The target is the large ribosomal subunit protein eL30 from the DPANN group.

Target sequence: MDVNIEIRRAVDTGKVDFGEKQTEKNILKGNGELIIISSNAKKLLKERLEHYSKLSEIPFYEFPGTSNELGSVCGKPFAVSVMTVLNKGKSKIIEIKDTEQTTKKKVTRKNPKKTTKKTVKDK

Starting minibinder sequence: MSEDYLLVERASEDRIFASRLLRRDISEEEYARYYRIDLRANMEVNRILSENYPEIEREYIARGYEVFAGGNDDETLDRFAEILEEVLRRMQ

A model of the two together, with the target as the first chain:
Amino acid sequence: MDVNIEIRRAVDTGKVDFGEKQTEKNILKGNGELIIISSNAKKLLKERLEHYSKLSEIPFYEFPGTSNELGSVCGKPFAVSVMTVLNKGKSKIIEIKDTEQTTKKKVTRKNPKKTTKKTVKDK
Amino acid sequence: MSEDYLLVERASEDRIFASRLLRRDISEEEYARYYRIDLRANMEVNRILSENYPEIEREYIARGYEVFAGGNDDETLDRFAEILEEVLRRMQ
């Protein structure tokens, strides 16, 4: 999975909120399928939002780039330090928690499950 | 006209073109291709404005927030294209 592509797909086809205030509100209400935070977000913000996300049982993902990079990944002219994925839309971004865990532990078994559907969709 | 103007003009055109295609029903290979064009173009505009045009950058970012608060559809991209045209006018 290309994480950057799936983030953009969630922005374009799903529903997201940008910013610290909206994200904190969403987490505390139990709203959201995934929280994405940039690597250069302030330490206190990362710690607070990660803590709230664990309490609300919302997956928390640290994007391996700056807020400027995450903003660009989202196709926005502004920096994005943190965002809420409220609805994944057509994206596979929610699988990031399962795929990264599964990929790290079971990479060799994933190849046999690679389906013929990919080859049939010759586009 | 300056080198920066030409770079921003080209990136703006590429970004709008790519952004519209990303919302179409296209193959995964096409999506990845246009996504990379959009991403590179966005980063180029942001870099040039941040390095040499801080006043224009501030307004570009503020206007971007206003436009994209409403979503990401074709009407939103039309309004964003207008923002990019204004950026170019101010760079002249």

All structures and binding outcomes described here are computed predictions, with no laboratory measurement behind them.

The first variant makes the binder edits Arg23His and Asn42His and is predicted to weaken binding relative to the start. In helix 1, Arg23 rests against target Asp12, which the shorter histidine hardly reaches. In helix 2, His42 keeps the asparagine's hydrogen bonds to target Ser72 and the Lys76 backbone, and adds packing against those residues and Pro77. Either edit could be responsible, and the starting sequence remains the working design on which edits are made and judged.

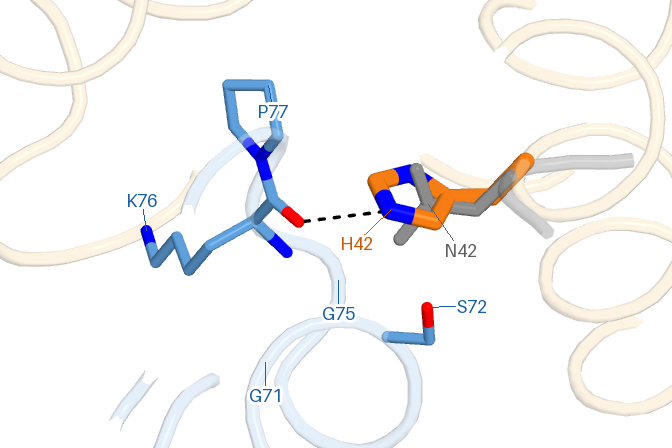
Asn42His beside target Gly71, Ser72, Gly75, Lys76 and Pro77, with the old side chain in gray, the new one in orange and target residues in blue. Each close-up shows one of several predicted models, with close polar atoms joined by dashes; the description keeps to bonds found in a majority of the models.

With Leu22Asn in helix 1, computed binding goes down sharply. Leu22 only grazes target Arg8 and Asp12, whereas asparagine hydrogen-bonds to Arg9 and Asp12, and further hydrogen bonds appear along the binder's first helix. Helix 2, however, loses the Glu28 salt bridge and Tyr31 packing with target Arg9, as well as the bond from Asn42 to the target's Lys76 backbone. The new polar contacts seem to displace more valuable ones.

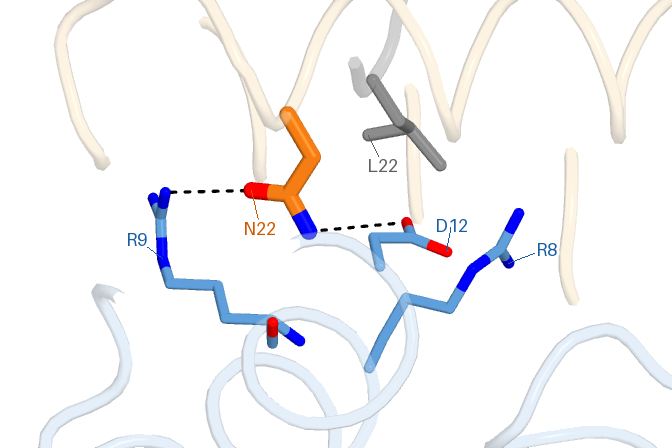
Leu22Asn with target Arg8, Arg9 and Asp12.

Asp38Leu, in helix 2, has a strongly negative predicted effect. The aspartate forms a salt bridge with target Arg8, and with leucine in its place the binder cannot be placed reliably on the target. Leucine is similar in shape but offers arginine neither a charge nor a side-chain hydrogen bond, which suggests that this pairing helps anchor the complex.

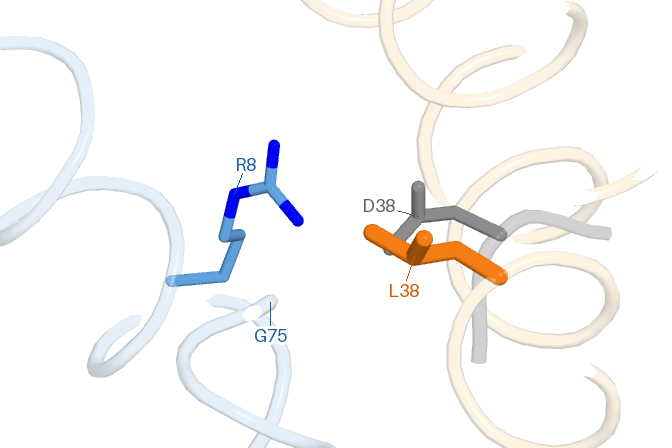
Asp38Leu with target Arg8 and Gly75.

Combining Asp38Tyr with Tyr65Ile is predicted to weaken binding. Tyr38 trades the salt bridge with target Arg8 for packing against Ser72 and Gly75 and hydrogen bonds to their backbones, while binder Asn42 loses its bond to target Lys76. In helix 3, Ile65 lies against target Phe78 as the tyrosine does. The missing charge pair is a plausible cause, although the two edits are not separated.

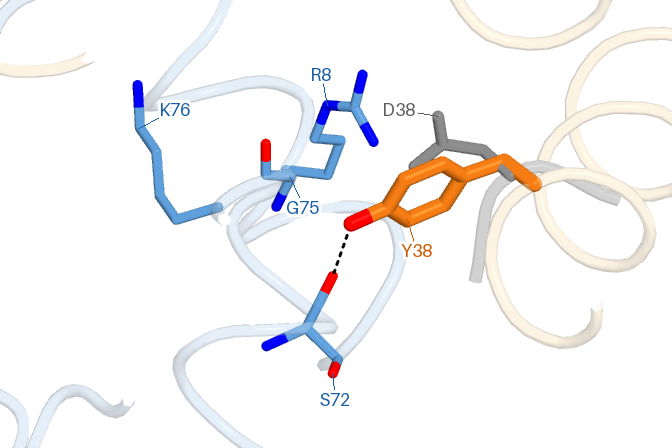
Asp38Tyr with target Arg8, Ser72, Gly75 and Lys76.

Ile61Leu and Gly64Ile, both in helix 3, send computed binding far down. Position 61 meets target Phe78 with either side chain. Gly64 makes only faint contact with target Pro77 and Phe78, whereas isoleucine presses on both, and binder Phe68 also gains contact with Phe78. More contact does not help here: a bulky branched residue may crowd this spot, or leucine may fit position 61 less well.

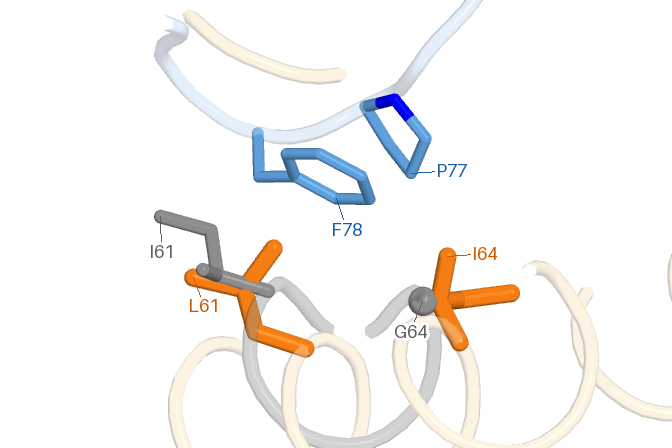
Ile61Leu and Gly64Ile with target Pro77 and Phe78.

For Leu22Val together with Glu30Ala, the predicted effect is large and negative. In the working design, Leu22 just brushes target Arg8 and Asp12, and Glu30 in helix 2 has no lasting target contact, yet the variant has no dependable binding geometry. Such sparse contacts do not explain the result. Valine's poor suitability for helices is one possible contributor.

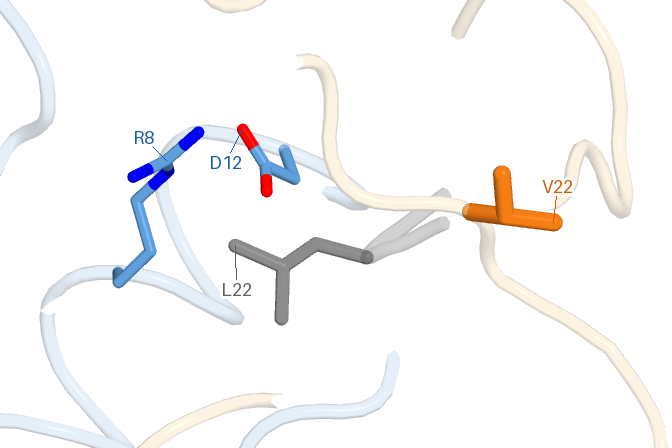
Leu22Val, overlaid on the working design's pose, with target Arg8 and Asp12.

Tyr65Gln, in helix 3, is predicted to strengthen binding. Glutamine keeps the contact with target Phe78, so an aromatic ring appears unnecessary there. Elsewhere, binder Arg23 gains a salt bridge with target Asp12, though it also comes near the positive charges of Arg8 and Lys76. The benefit may therefore come from a small adjustment across the interface. This variant becomes the working design.

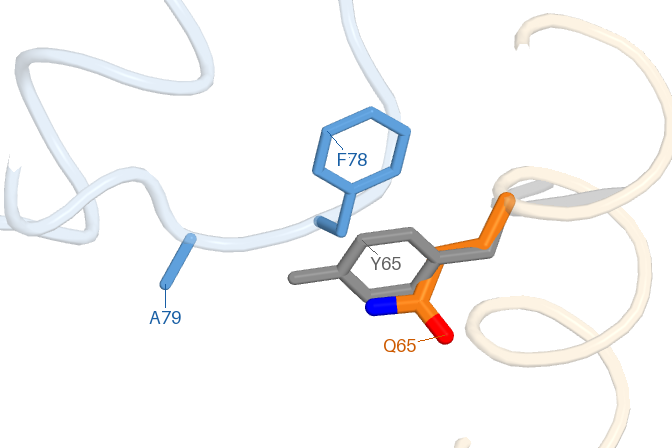
Tyr65Gln with target Phe78 and Ala79.

When Tyr31Gln is paired with Asn72Val, computed binding drops steeply. The Tyr31 ring in helix 2 lies against target Ile5 and Arg9, while glutamine offers only a hydrogen bond to Arg9. Asn72, in a binder loop, hydrogen-bonds to target Asp12, Lys76 and the Val11 backbone; valine cannot make these bonds and scarcely reaches Lys76. Binder Arg23 also loses its salt bridge, although Asn42 gains a bond to target Ser72. Both edits remove plausible supports, so neither can be singled out.

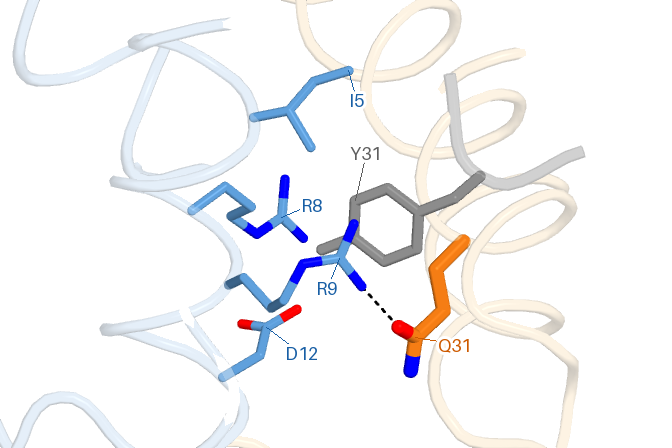
Tyr31Gln with target Ile5, Arg8, Arg9 and Asp12.

Leu6Arg, early in helix 1, leaves computed binding about where it is. Neither side chain makes sustained contact with the target, so the new charge presumably finds no partner there. A hydrogen bond from binder Tyr35 to the backbone of target Val73 disappears without evident cost. The edit is not kept.

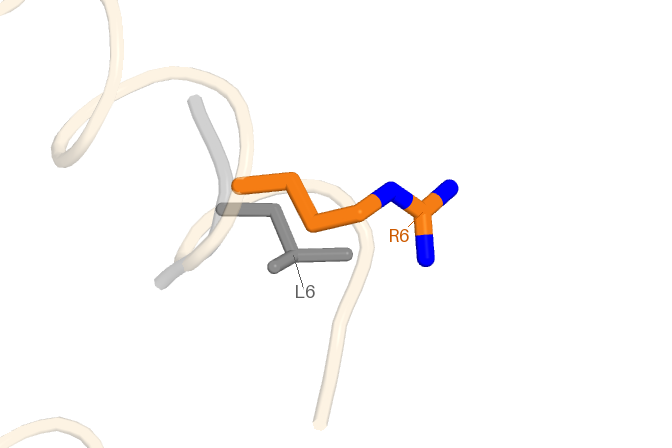
Leu6Arg, with no target residue near enough to be drawn.

At the neighboring position, Leu7Arg has an essentially neutral predicted effect. This site also stays out of the interface with either residue, and the same bond between binder Tyr35 and target Val73 is lost. The working design retains Leu7.

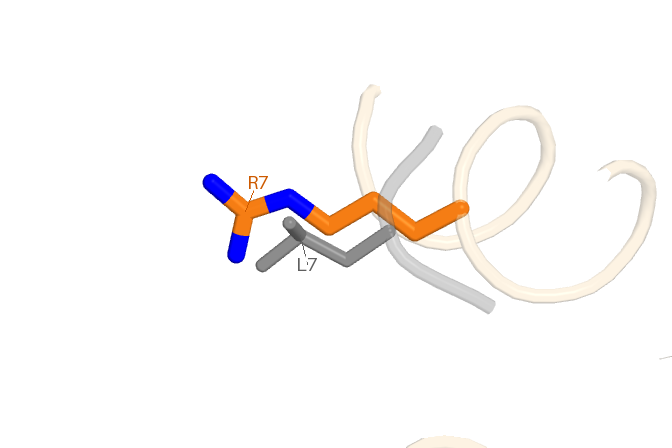
Leu7Arg, with no target residue within drawing distance.

Gln65Met is predicted to leave binding roughly unchanged. Methionine sits against target Phe78 as glutamine does, and binder Tyr35 again gives up its bond to target Val73. Methionine and glutamine are both flexible and similar in length, so shape may matter more here than the amide group. Gln65 stays.

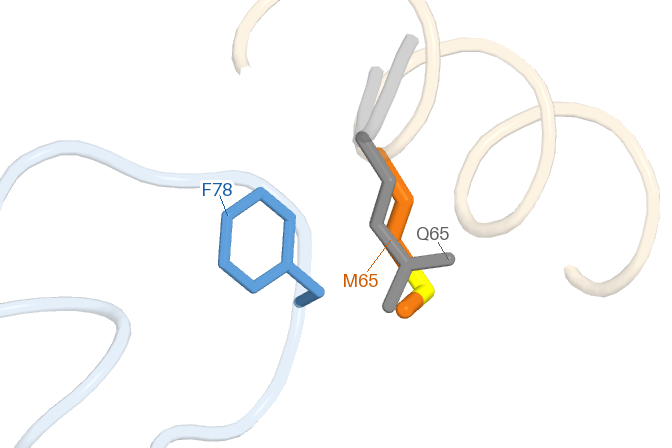
Gln65Met with target Phe78.

With Tyr35Phe and Phe68Tyr, computed binding holds about level. In helix 2, Phe35 preserves the packing against target Asn4, Ile5 and Arg8, and replaces the hydrogen bond to the Val73 backbone with packing against that residue. In helix 3, Tyr68 still meets target Lys76 and Phe78 but no longer Pro77. Keeping both rings probably preserves most of what these positions supply. Neither edit is carried forward.

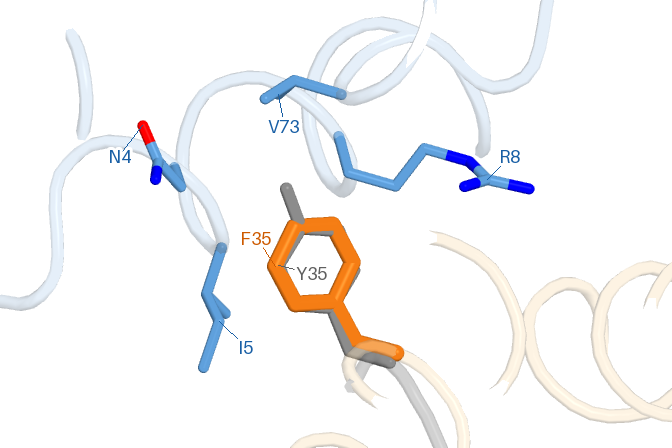
Tyr35Phe with target Asn4, Ile5, Arg8 and Val73.

Met43Arg and Gly64Ala together have a positive predicted effect. In helix 2, Met43 hardly reaches target Ser72, whereas arginine hydrogen-bonds to it. In helix 3, alanine's methyl group turns glycine's glancing contact with target Pro77 and Phe78 into packing. Binder Asn46 and Ile61 also settle against target Pro77, with Asn46 bonding to its backbone. Alanine favors helices and may fill a space too tight for isoleucine, but its share of the gain is not isolated. Both edits enter the working design.

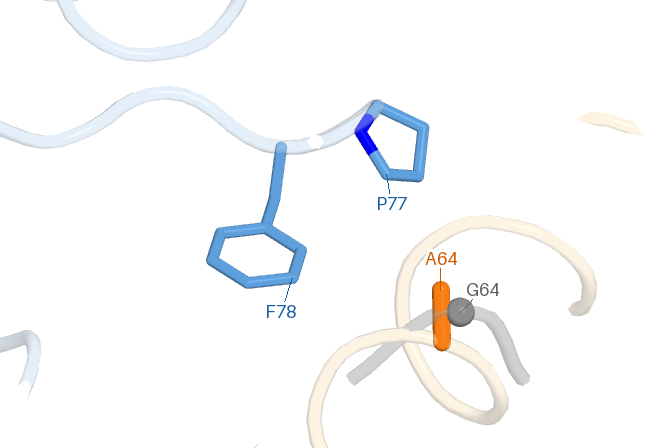
Gly64Ala with target Pro77 and Phe78.

Phe17Glu with Asp38Asn brings computed binding down. Position 17, in helix 1, has no persistent target contact before or after. Asn38 still reaches target Arg8, but through a hydrogen bond in place of the salt bridge, and binder Arg43 loses its bond to target Ser72. The contacts point toward the lost charge at position 38, though this pair alone cannot rule out an effect of Glu17.

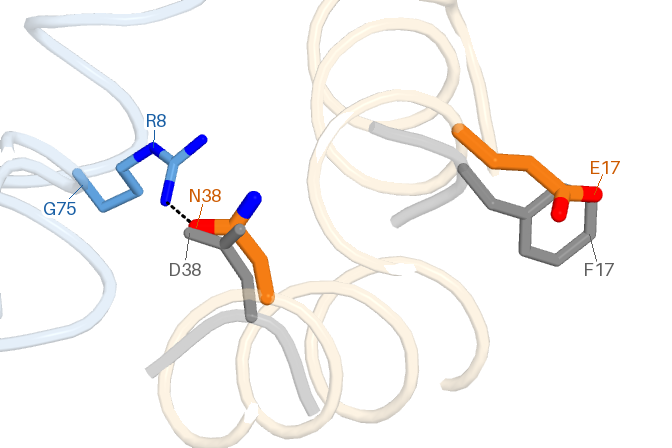
Asp38Asn and Phe17Glu with target Arg8 and Gly75.

On its own, Tyr35Phe makes little difference to predicted binding. The ring remains against target Asn4, Ile5 and Arg8 and also meets Val73. Binder Phe68 gains contact with target Pro77, and the backbone of binder Gly71 bonds to target Lys76, while the bond from Arg43 to target Ser72 is lost. The hydroxyl appears dispensable, but removing it brings no clear gain, so Tyr35 remains.

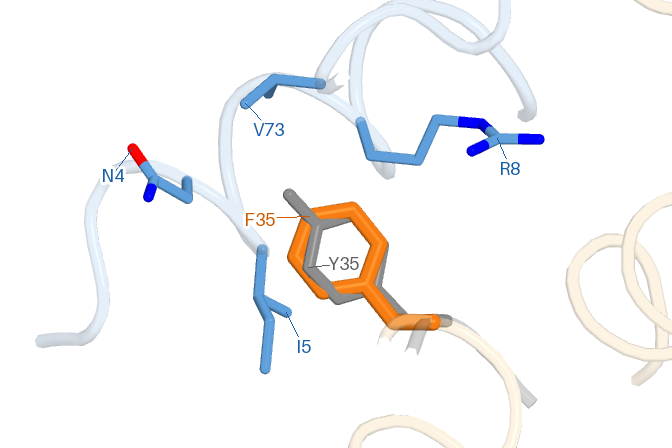
Tyr35Phe beside target Asn4, Ile5, Arg8 and Val73.

The variant carrying Asn42Ile and Gln65Asp is predicted to weaken binding greatly. In the working design, Asn42 hydrogen-bonds to the backbone of target Lys76 and Gln65 leans on target Phe78; after the edits, no reliable bound arrangement emerges. Isoleucine's side chain cannot supply that hydrogen bond, and a short, charged aspartate is probably a poor neighbor for a phenyl ring. Either change, or both, could account for the result.

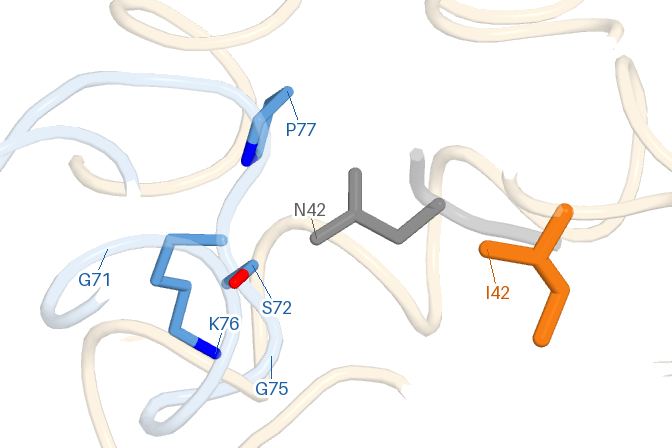
Asn42Ile, overlaid on the working design's pose, with target Gly71, Ser72, Gly75, Lys76 and Pro77.

For Asp38Asn alone, the predicted effect is negative. The salt bridge to target Arg8 becomes a hydrogen bond, with no other contact changing. Because asparagine is nearly the same size as aspartate, this is good evidence that the charge itself matters. It also fits the leucine and tyrosine variants at this position, which both lack the charge and lower computed binding.

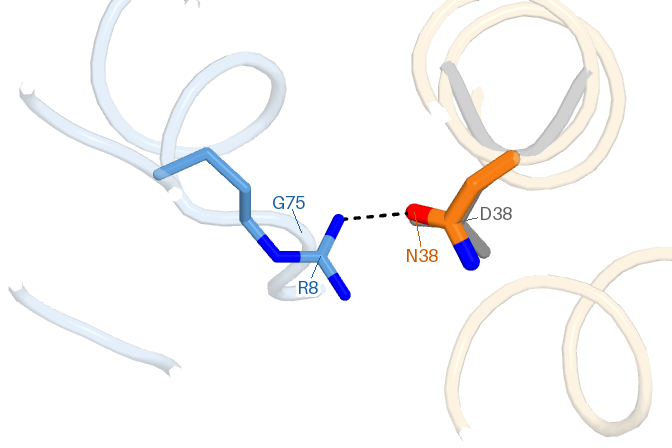
Asp38Asn with target Arg8 and Gly75.

With Arg43Glu and Asn46Met, both in helix 2, computed binding goes down. Glu43 loses arginine's hydrogen bond to target Ser72 and finds no stable replacement, perhaps because target Glu69 nearby carries the same charge. Met46 still touches target Pro77 but lacks asparagine's bond to its backbone, and binder Ile61 and Phe80 lose their packing against that proline. The cost cannot be divided between the two edits.

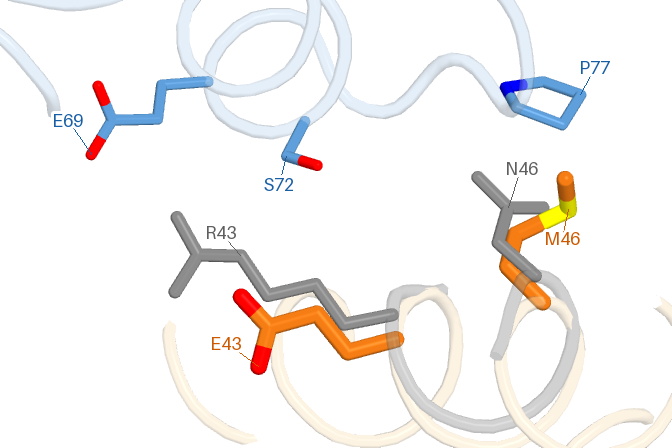
Asn46Met and Arg43Glu with target Glu69, Ser72 and Pro77.

Glu44Leu, also in helix 2, is predicted to weaken binding by a wide margin. Neither residue holds a contact with the target, yet the binder shifts position. Its Asn42, Arg43 and Asn46 lose their respective hydrogen bonds to target Lys76, Ser72 and Pro77. New contacts from binder Tyr35 and Leu39 to target Val73, and from Asn46 to target Ser72, apparently do not compensate. The effect seems indirect, and the contacts do not reveal why the binder moves.

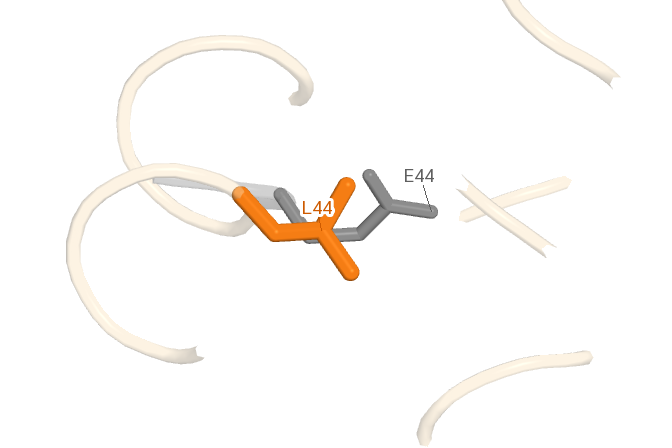
Glu44Leu, with no target residue close enough to be shown.

The best design overall is the working design carrying Tyr65Gln, Met43Arg and Gly64Ala. Its computed binding is far stronger than that of the start, and its interface is predicted with confidence.

Final minibinder sequence: MSEDYLLVERASEDRIFASRLLRRDISEEEYARYYRIDLRANREVNRILSENYPEIEREYIARAQEVFAGGNDDETLDRFAEILEEVLRRMQ

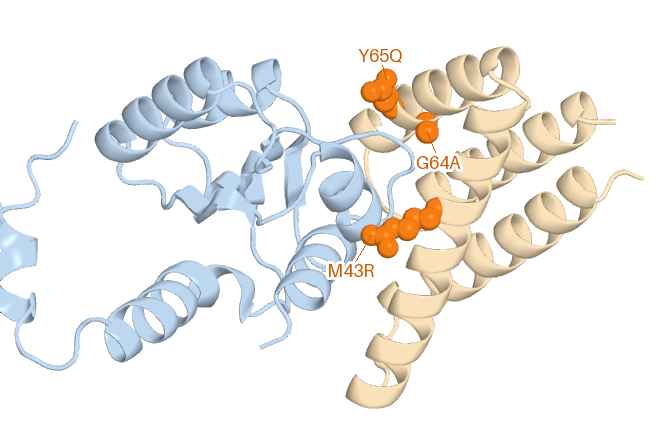
The whole final complex, with the target in pale blue, the binder in pale orange and side chains that differ from the start as orange spheres.

Against the target helix bearing Arg8, Arg9 and Asp12, the predictions favor complementary charges supported by aromatic packing. The clearest preference is for a negative side chain at binder position 38, where aspartate pairs with target Arg8. Binder Tyr31 covers target Ile5 and Arg9, and either tyrosine or phenylalanine serves at position 35. Binder Glu28 pairs with target Arg9, and the polar loop residue Asn72 links target Val11, Asp12 and Lys76.

Around target Ser72 and the loop from Gly75 to Phe78, the predictions favor hydrogen-bond donors on binder helix 2, namely Asn42, Arg43 and Asn46. Target Pro77 and Phe78 are covered by the largely nonpolar surface of binder Tyr60, Ile61, Phe68 and Phe80, with a small alanine at position 64 and a flexible glutamine or methionine at 65. Apart from position 65, these preferences rest on paired edits or on modelled contacts alone.

The predictions argue against neutralizing binder Asp38 and, less directly, against bulk at position 64, aspartate at 65, or nonpolar replacements for Asn42 and Asn72. They also favor keeping binder Leu22 and Glu44 despite their slight or absent contact with the target. An edit that adds local contacts can still lower computed binding when it disturbs those already made by helix 2.